Researcher: The target is a colicin D immunity protein domain-containing protein from Sphingobacterium: MTKGSTNTENTNFQKYLDLIRGFLSKEITSSVFETRFLQLRREDSQWMKSFSDHKGYRILDTLFLDVDEYVPDELYDLRDQFNINESELRKRLSAHLILLEQILL

The starting binder is an antibody Fv, with heavy (HC) and light (LC) chains each numbered sequentially: VH: EVQLVESGGGLVQPGRSLRLSCAASGFTFSNYGMHWVRQVPGKGLEWVSGISGDGSTTGYVKSVKGRFTISRDNAKNSLYLQMNSLRAEDTALYYCVKTRPRKTPYDPLISWGQGTLVTVSS VL: DIQMTQSPSTLSASVGDRVTITCRASQSIGRDLAWYQQKPGKAPKFLIYKGSRLHRGTPSRFSGSGDGTEFSLTISSLQPDDFATYYCLEYDNYPFTFGQGTKVEIK

Computed backbone of the complex, before any changes:
């Protein structure tokens, strides 16, 4: 069980995990995932409280910054150190999903 | 390596026009938002204008809106600022600035040129 | 348009000090805040974006925090190279707005 969770925080935490799972299972595209993930973060009024109290939110913050750096293939530039492509995004999300699911147990 | 070289600054009288240019290299120019930022010597920074990679979105600070026009020529890897009806308060060092490669123009100002000086004086 | 209020305007400090600079936005800008360092006669140097992510090459003694309207830049142990003027920038939407700057001076 996650510590410091409220009903709102539990609902939002699960929403992030559902988006990650949907993307990794290819139920949603990278474009849909990016849009929904960043929007959910923007609308999360409990973020700062959850960030300080909840280990899973610290992991989610790392993923938020990674999604912020994601670019689709047509914008990807090998000379630019500030972007990650879909393959790299999938690798990072897969690795962190394992950790996030362990926090739920 | 990223290079941004501004040119076109100089001494001009109030009410006249000037066109600034920025030659860009070391990146796929059309994928990046570009901006102009100015600074009066010894003073703070002021964002002036921005343009998206495809040129479809532009923005201006209130004091220059209607007088200045930002544009780009992606075939020439060049950014421009057309400055009309110049005023003394437009006197500043003008920087060309590049963002990250994004569809949206709302991004941090990452790579800066060395600036070109515009002096507006009678 | 968003107003950015940066404080303090000037900060005197010694090598080894912990210093904190703040920026406040007149309305929420989410995480869309960047920090810059500028030395006389030089272009600004990009340090931090999204309120907290370090640009590659930014020394780890620099950190940023904040979300919404209140943001801070902290230098955990001031070095001689860190005496400079620091600016925040909101980039949430056009027009972008810089803070007025904080000059960090040697005591």
């Amino acid at each position: 069980m996650t510590k410091g969770s409220t009903n709102t925080e539990n609902t939002n935490f699960q929403k992030y995990l559902d988006l990650i799972r949907g993307f990794l299972s290819k139920e949603i595209t990278s474009s849909v995932f990016e849009t929904r993930f960043l929007q959910l973060r923007r609308e999360d009024s409990q973020w700062m409280k959850s960030f300080s109290d909840h280990k899973g939110y610290r992991i989610l913050d790392t993923l938020f910054l990674d999604v912020d750096e994601y670019v689709p293939d047509e914008l990807y530039d090998l000379r630019d150190q500030f972007n990650i492509n879909e393959s790299e995004l999938r690798k990072r999300l897969s690795a962190h999903l394992i950790l996030l699911e362990q926090i739920l147990l | 390596e990223v290079q941004l070289v501004e040119s076109g600054g100089g001494l001009v009288q109030p009410g006249r026009s000037l066109r600034l240019s920025c030659a860009a290299s070391g990146f796929t120019f059309s994928n990046y938002g570009m901006h102009w930022v100015r600074q009066v010597p010894g003073k703070g920074l002021e964002w002036v204008s921005g343009i998206s990679g495809d040129g479809s979105t532009t923005g201006y600070v209130k004091s220059v809106k209607g007088r200045f026009t930002i544009s780009r020529d992606n075939a020439k890897n060049s950014l421009y600022l057309q400055m009309n009806s110049l005023r003394a308060e437009d006197t500043a060092l003008y920087y060309c600035v590049k963002t990250r490669p994004r569809k949206t123009p709302y991004d941090p100002l990452i790579s800066w040129g060395q600036g070109t000086l515009v002096t507006v004086s009678s | 348009d968003i107003q950015m209020t940066q404080s303090p305007s000037t900060l005197s400090a010694s090598v080894g000090d912990r210093v904190t600079i703040t920026c406040r936005a007149s309305q929420s800008i989410g995480r869309d805040l960047a920090w810059y360092q500028q030395k006389p006669g030089k272009a600004p140097k990009f340090l931090i974006y999204k309120g907290s992510r370090l640009h590659r090459g930014t020394p780890s003694r620099f950190s940023g925090s904040g979300d919404g309207t209140e943001f801070s830049l902290t230098i955990s142990s001031l070095q001689p190279d860190d005496f400079a003027t620091y600016y925040c920038l909101e980039y949430d939407n056009y027009p972008f707005t810089f803070g007025q700057g904080t000059k960090v001076e040697i005591k």

Where does it sit?

Modeller: On a largely acidic surface. The light chain meets target helices carrying D61, D66, D68 and E69, alongside hydrophobic F64 and L65 and basic R41. The heavy chain reaches D68 and the loop from D77 to N83, whose F82 touches both chains. All structures and outcomes here are computed, with no experiment behind them. Each design is compared with the incumbent, the best so far.

Researcher: What does HC F27I/R102N with LC R53M do?

Modeller: It ranks far worse, and no reliable pose emerges. HC F27 only grazes the target, but HC R102 hydrogen-bonds to the backbone of target D68, and LC R53 forms salt bridges with target D66 and E69. Removing positive charge from this acidic patch is a plausible cause, though the changes cannot be separated.

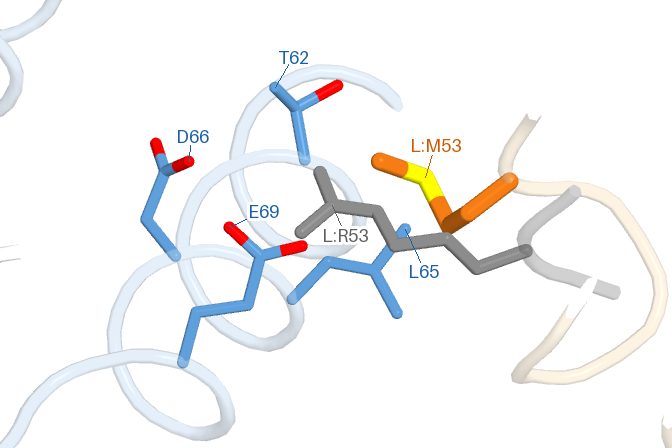
LC R53M near target T62, L65, D66 and E69, with the old side chain gray, the new one orange and target residues blue. These views use one predicted model apiece and draw its polar contacts as dashes; the text follows the consensus of the predictions, so the two can differ.

Researcher: And HC T28H, in CDR-H1?

Modeller: The ranking holds level, so the incumbent stays. Threonine's side-chain hydrogen bonds to target D77 and R79 give way to histidine packing on D77, while the backbone bond to D77 survives. It looks like an even trade.

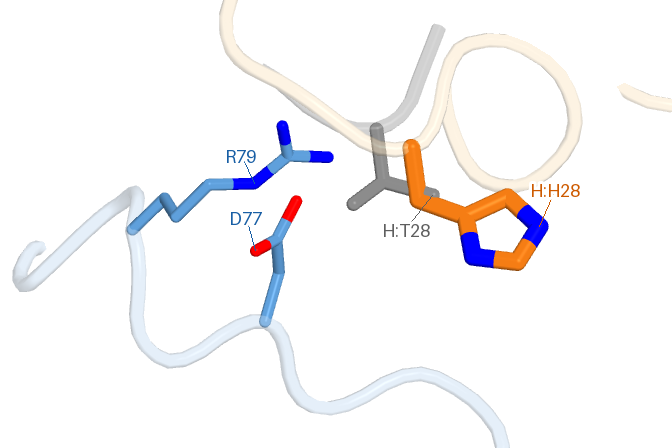
HC T28H beside target D77 and R79.

Researcher: How about HC N31K?

Modeller: No predicted difference, and it is not kept. Lysine rests on target L75 as asparagine does and adds a hydrogen bond to the backbone of target Y76, which apparently counts for little.

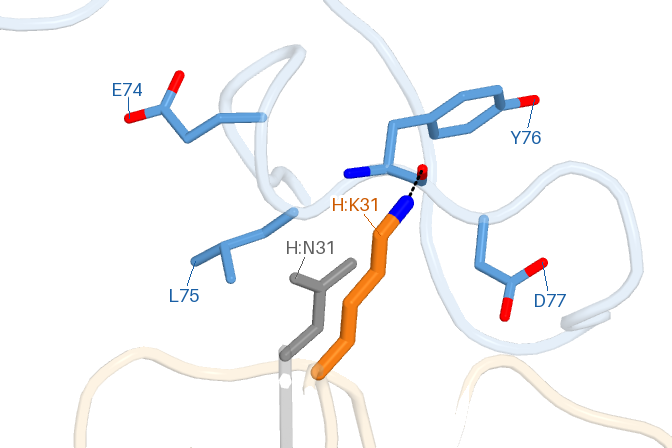
HC N31K with target E74, L75, Y76 and D77.

Researcher: What about LC H55R, in CDR-L2?

Modeller: A predicted gain, and the new incumbent. Both side chains pack on target F82. HC Y32 gains a hydrogen bond to target D77, but that also appears in the two neutral designs, so the contacts leave the gain unexplained. Arginine's flat, charged tip may suit an aromatic ring in acidic surroundings.

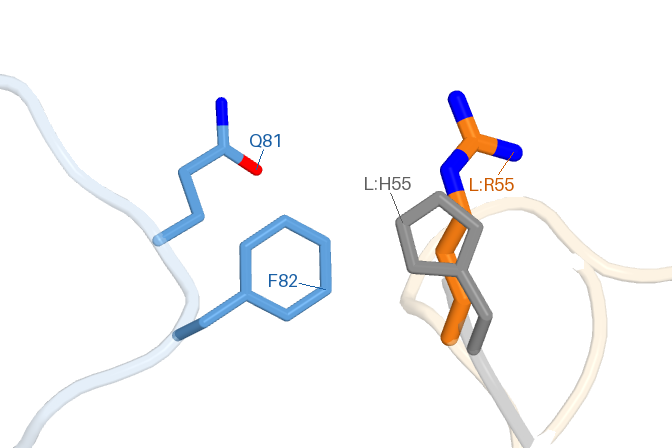
LC H55R next to target Q81 and F82.

Researcher: HC Y32S/R100G with LC Y49F?

Modeller: That is expected to hurt. Serine gives up the hydrogen bonds from HC Y32 to target D77 and D80. Glycine removes HC R100's salt bridge to target D68 and its packing on F82. Without its hydroxyl, framework residue LC 49 still touches target E69 but cannot hydrogen-bond to it. Any of these could contribute.

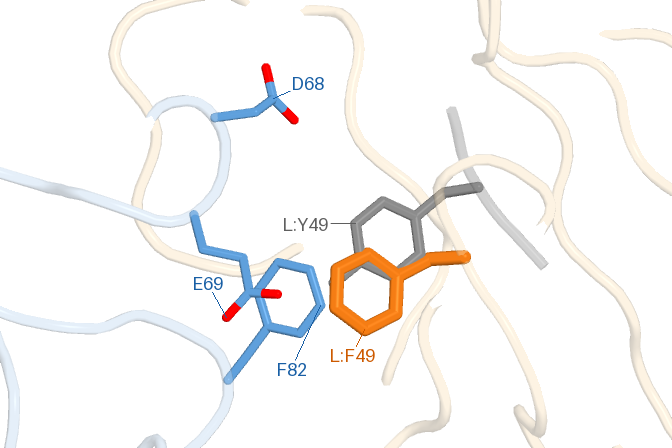
LC Y49F among target D68, E69 and F82.

Researcher: HC Y32F/I110G with LC R55Y?

Modeller: A large predicted loss. HC F32 lies against target D77 and D80 with no hydroxyl to offer them, and glycine at HC 110, in CDR-H3, lets go of target F82. LC Y55 still meets that ring, but carries no charge. A new salt bridge from HC K103 to target E34 does not make up the difference.

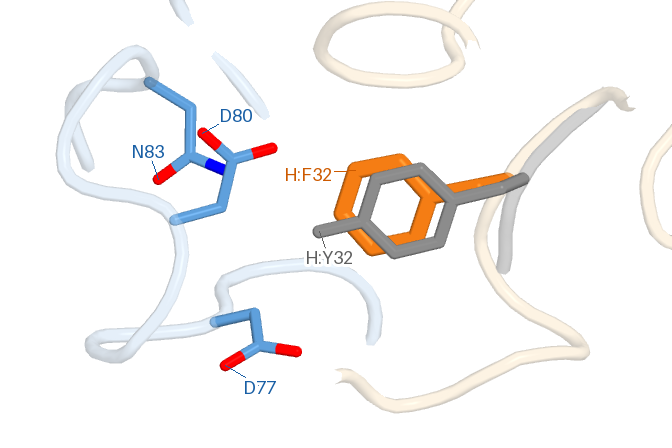
HC Y32F near target D77, D80 and N83.

Researcher: What does HC I110M do alone?

Modeller: It ranks worse. Methionine still packs on target F82, and HC R102 gains a salt bridge to target D68. However, HC P101 loses contact with target D80, and HC R102 with target V71. The longer, unbranched side chain may unsettle CDR-H3.

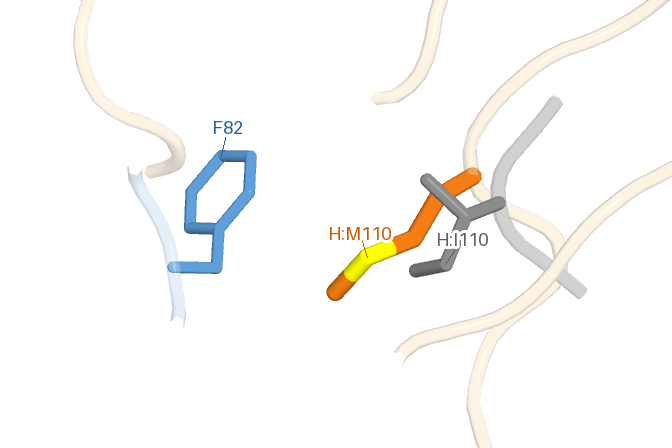
HC I110M against target F82.

Researcher: And HC T28H, now that LC R55 is present?

Modeller: Again the ranking is about the same, and the incumbent stands. Histidine keeps the hydrogen bond that threonine makes here to target R79, and adds packing and a backbone bond to target D77. More contacts need not mean a better design.

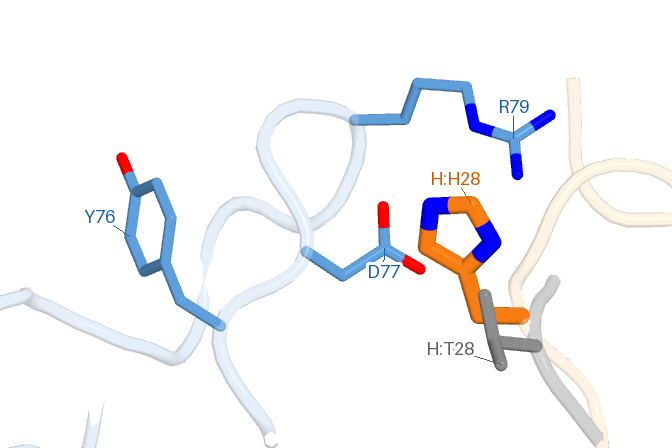
HC T28H with target Y76, D77 and R79.

Researcher: HC Y32K with LC S52W/R55M?

Modeller: This ranks far worse, with no dependable placement on the target. It replaces the tyrosine bonded to target D77 and D80, removes the arginine on target F82, and puts a bulky ring where serine just brushes target L65. Without a pose, the new residues' contacts are unknown.

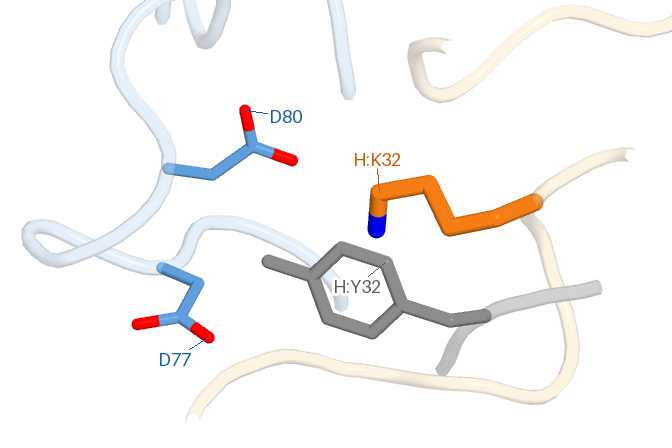
HC Y32K near target D77 and D80.

Researcher: What about LC R53L by itself?

Modeller: A predicted loss. Leucine keeps the packing on target L65 but forfeits the hydrogen bond to its backbone and the salt bridges to target D66 and E69. Arginine's pairing with those acids seems to outweigh any repulsion from nearby target R92.

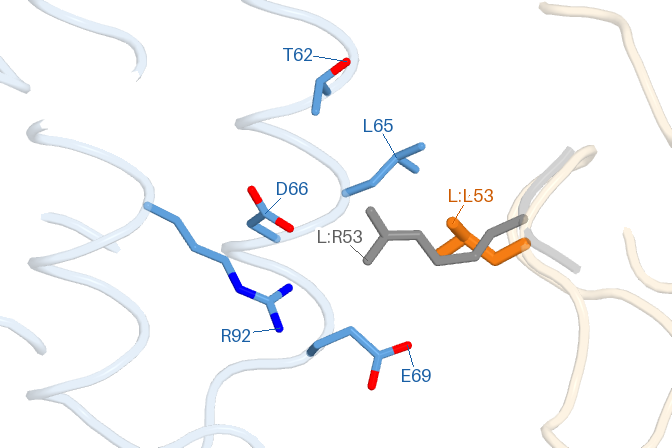
LC R53L among target T62, L65, D66, E69 and R92.

Researcher: HC N31R/P101L with LC R55H?

Modeller: Together they are expected to hurt a lot. HC R31 stays on target L75 and bonds to the Y76 backbone, much as lysine does. Leucine at HC 101 loses proline's packing on target D80 and N83, and HC K98 loses its salt bridge to D80. LC 55 still touches target F82, but reverts to the less favored histidine. Proline may help shape CDR-H3, though its share is not isolated.

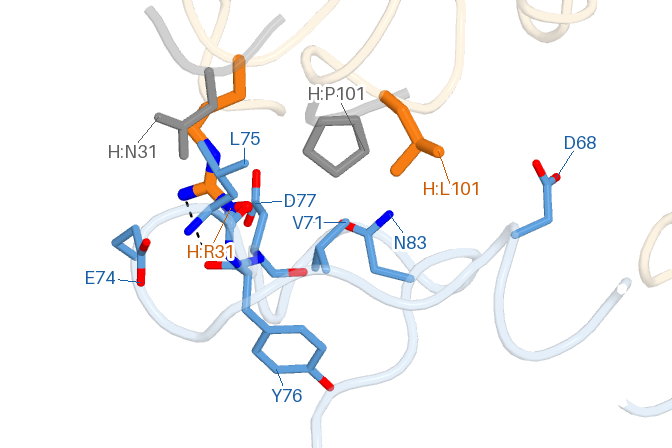
HC P101L/N31R with target D68, V71, L75, Y76 and N83.

Researcher: LC R55Q?

Modeller: The predicted loss is large. Glutamine only skims target Q81 and F82, while HC Y32 loses its bond to target D77 and HC R102 its contact with target V71. This single change suggests that polarity is not enough: the position needs to cover F82, and arginine does that most favorably of those tried.

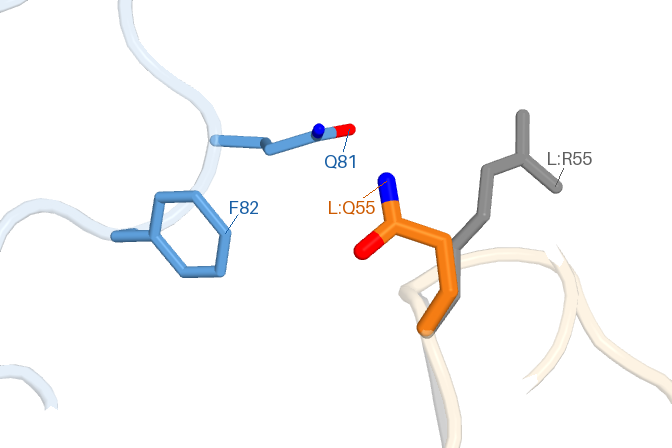
LC R55Q beside target Q81 and F82.

Researcher: HC R100D/P101V with LC K50R?

Modeller: It ranks far worse, and its pose is uncertain. In the incumbent, HC R100 and LC K50 both form salt bridges with target D68, and HC P101 rests on target D80 and N83. Aspartate would face D68 with a like charge, a likely problem, though the other changes may matter too.

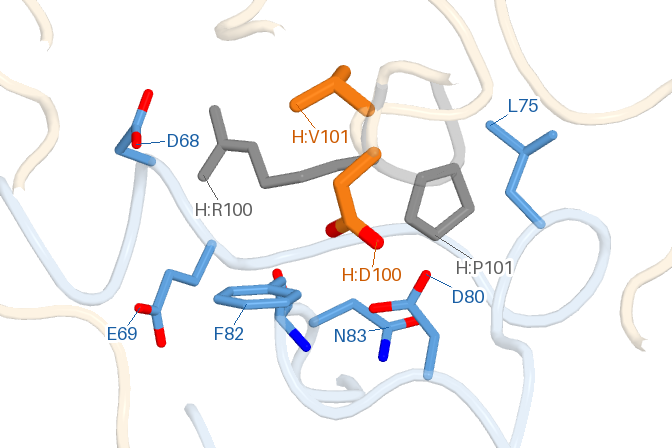
HC R100D/P101V laid onto the earlier design's pose, near target D68, E69, D80, F82 and N83.

Researcher: What does LC G30Y do, in CDR-L1?

Modeller: It is expected to help, and becomes the incumbent. Glycine has no lasting contact, whereas tyrosine packs on target R41, R42 and F64. LC D32 and D92 also gain salt bridges to R42. The ring probably fills unused space and may steady that arginine for its acidic partners.

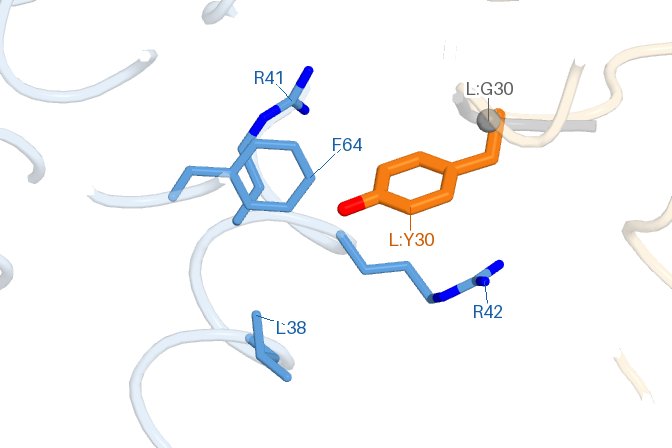
LC G30Y with target L38, R41, R42 and F64.

Researcher: And LC R31K, next door?

Modeller: That one ranks worse. Lysine keeps the salt bridge to target D61 and avoids the close approach to target R41, but neither it nor LC Y30 now packs on target F64. Arginine's shape seems to matter as well as its charge.

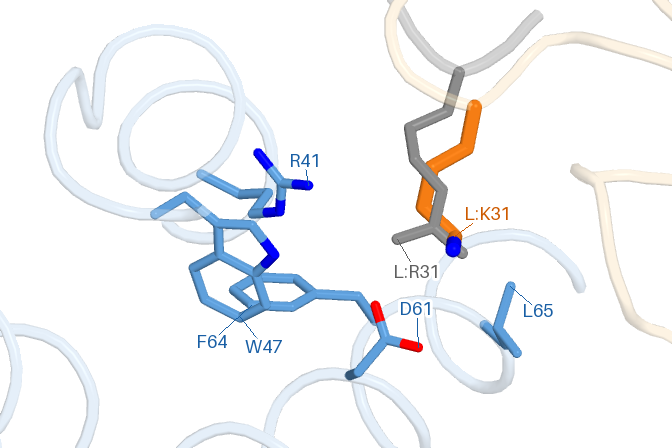
LC R31K among target R41, W47, D61, F64 and L65.

Researcher: HC T28H/I110T with LC Y49N?

Modeller: The combination ranks better, and all three changes carry forward. HC H28 packs on target D77 and makes a backbone bond to it, where threonine now hardly touches. HC T110, branched like isoleucine, stays on target F82. LC N49 gives up tyrosine's contacts with target E69 and F82, while LC R53 gains a bond to the backbone of target T62. The contacts do not clearly explain the gain. HC T28H is neutral alone in earlier designs, and neither other change is isolated.

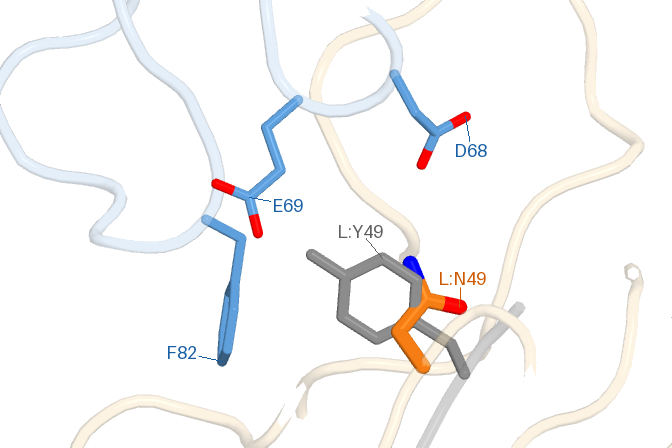
LC Y49N near target D68, E69 and F82.

Researcher: HC G26V?

Modeller: The ranking barely moves, and the change is left out. Valine, like glycine, only grazes target R79 at the edge of the site. A new bond from HC N31 to the backbone of target E74 brings no evident benefit.

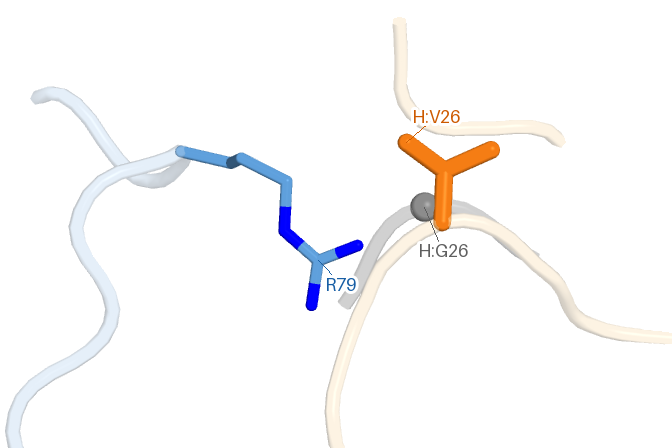
HC G26V beside target R79.

Researcher: HC K98Y, at the base of CDR-H3?

Modeller: It is expected to hurt. Lysine's salt bridge to target D80 disappears, tyrosine finds no stable partner, and HC H28 comes away from target D77. Positive charge appears useful here too.

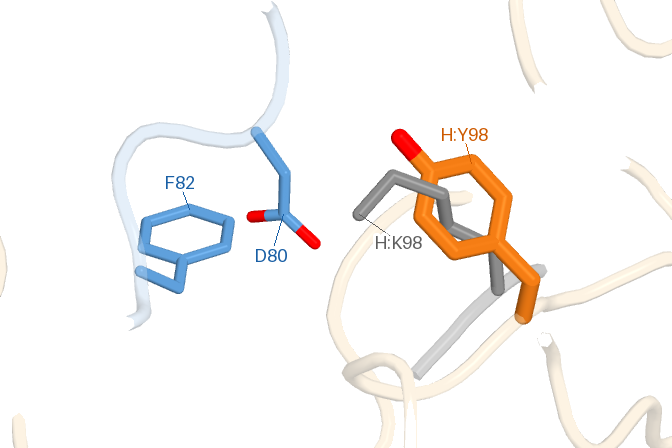
HC K98Y near target D80 and F82.

Researcher: Which design is best overall?

Modeller: The one with HC T28H/I110T and LC G30Y/Y49N/H55R. It ranks far better than the start, with a confidently predicted interface: VH: EVQLVESGGGLVQPGRSLRLSCAASGFHFSNYGMHWVRQVPGKGLEWVSGISGDGSTTGYVKSVKGRFTISRDNAKNSLYLQMNSLRAEDTALYYCVKTRPRKTPYDPLTSWGQGTLVTVSS VL: DIQMTQSPSTLSASVGDRVTITCRASQSIYRDLAWYQQKPGKAPKFLINKGSRLRRGTPSRFSGSGDGTEFSLTISSLQPDDFATYYCLEYDNYPFTFGQGTKVEIK

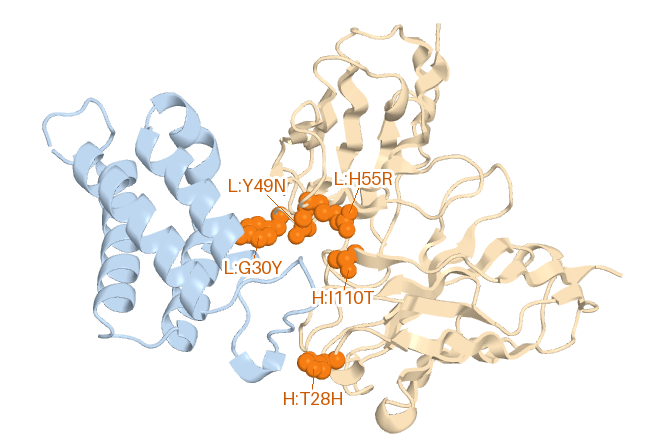
The final complex, with the target pale blue, the binder pale orange and side chains that differ from the start as orange spheres.

Researcher: So what does this target want from a binder?

Modeller: The predictions favor positive side chains facing its acids: LC R31 at target D61, LC R53 at D66 and E69, and HC K98 at D80. HC R100 and LC K50 at target D68, and the hydroxyl of HC Y32 at D77 and D80, also look useful, though they change only in combinations.

Around target F82, the predictions favor arginine at LC 55 and a compact, branched residue at HC 110. By target R41, R42 and F64, they favor tyrosine at LC 30, with acidic LC D32 and D67 pairing with those arginines. HC 26, 28 and 31 tolerate the substitutions tried, and LC 49 need not be aromatic.

They argue against removing the charge at LC 53 or HC 98, and against lysine at LC 31, glutamine at LC 55 and methionine at HC 110.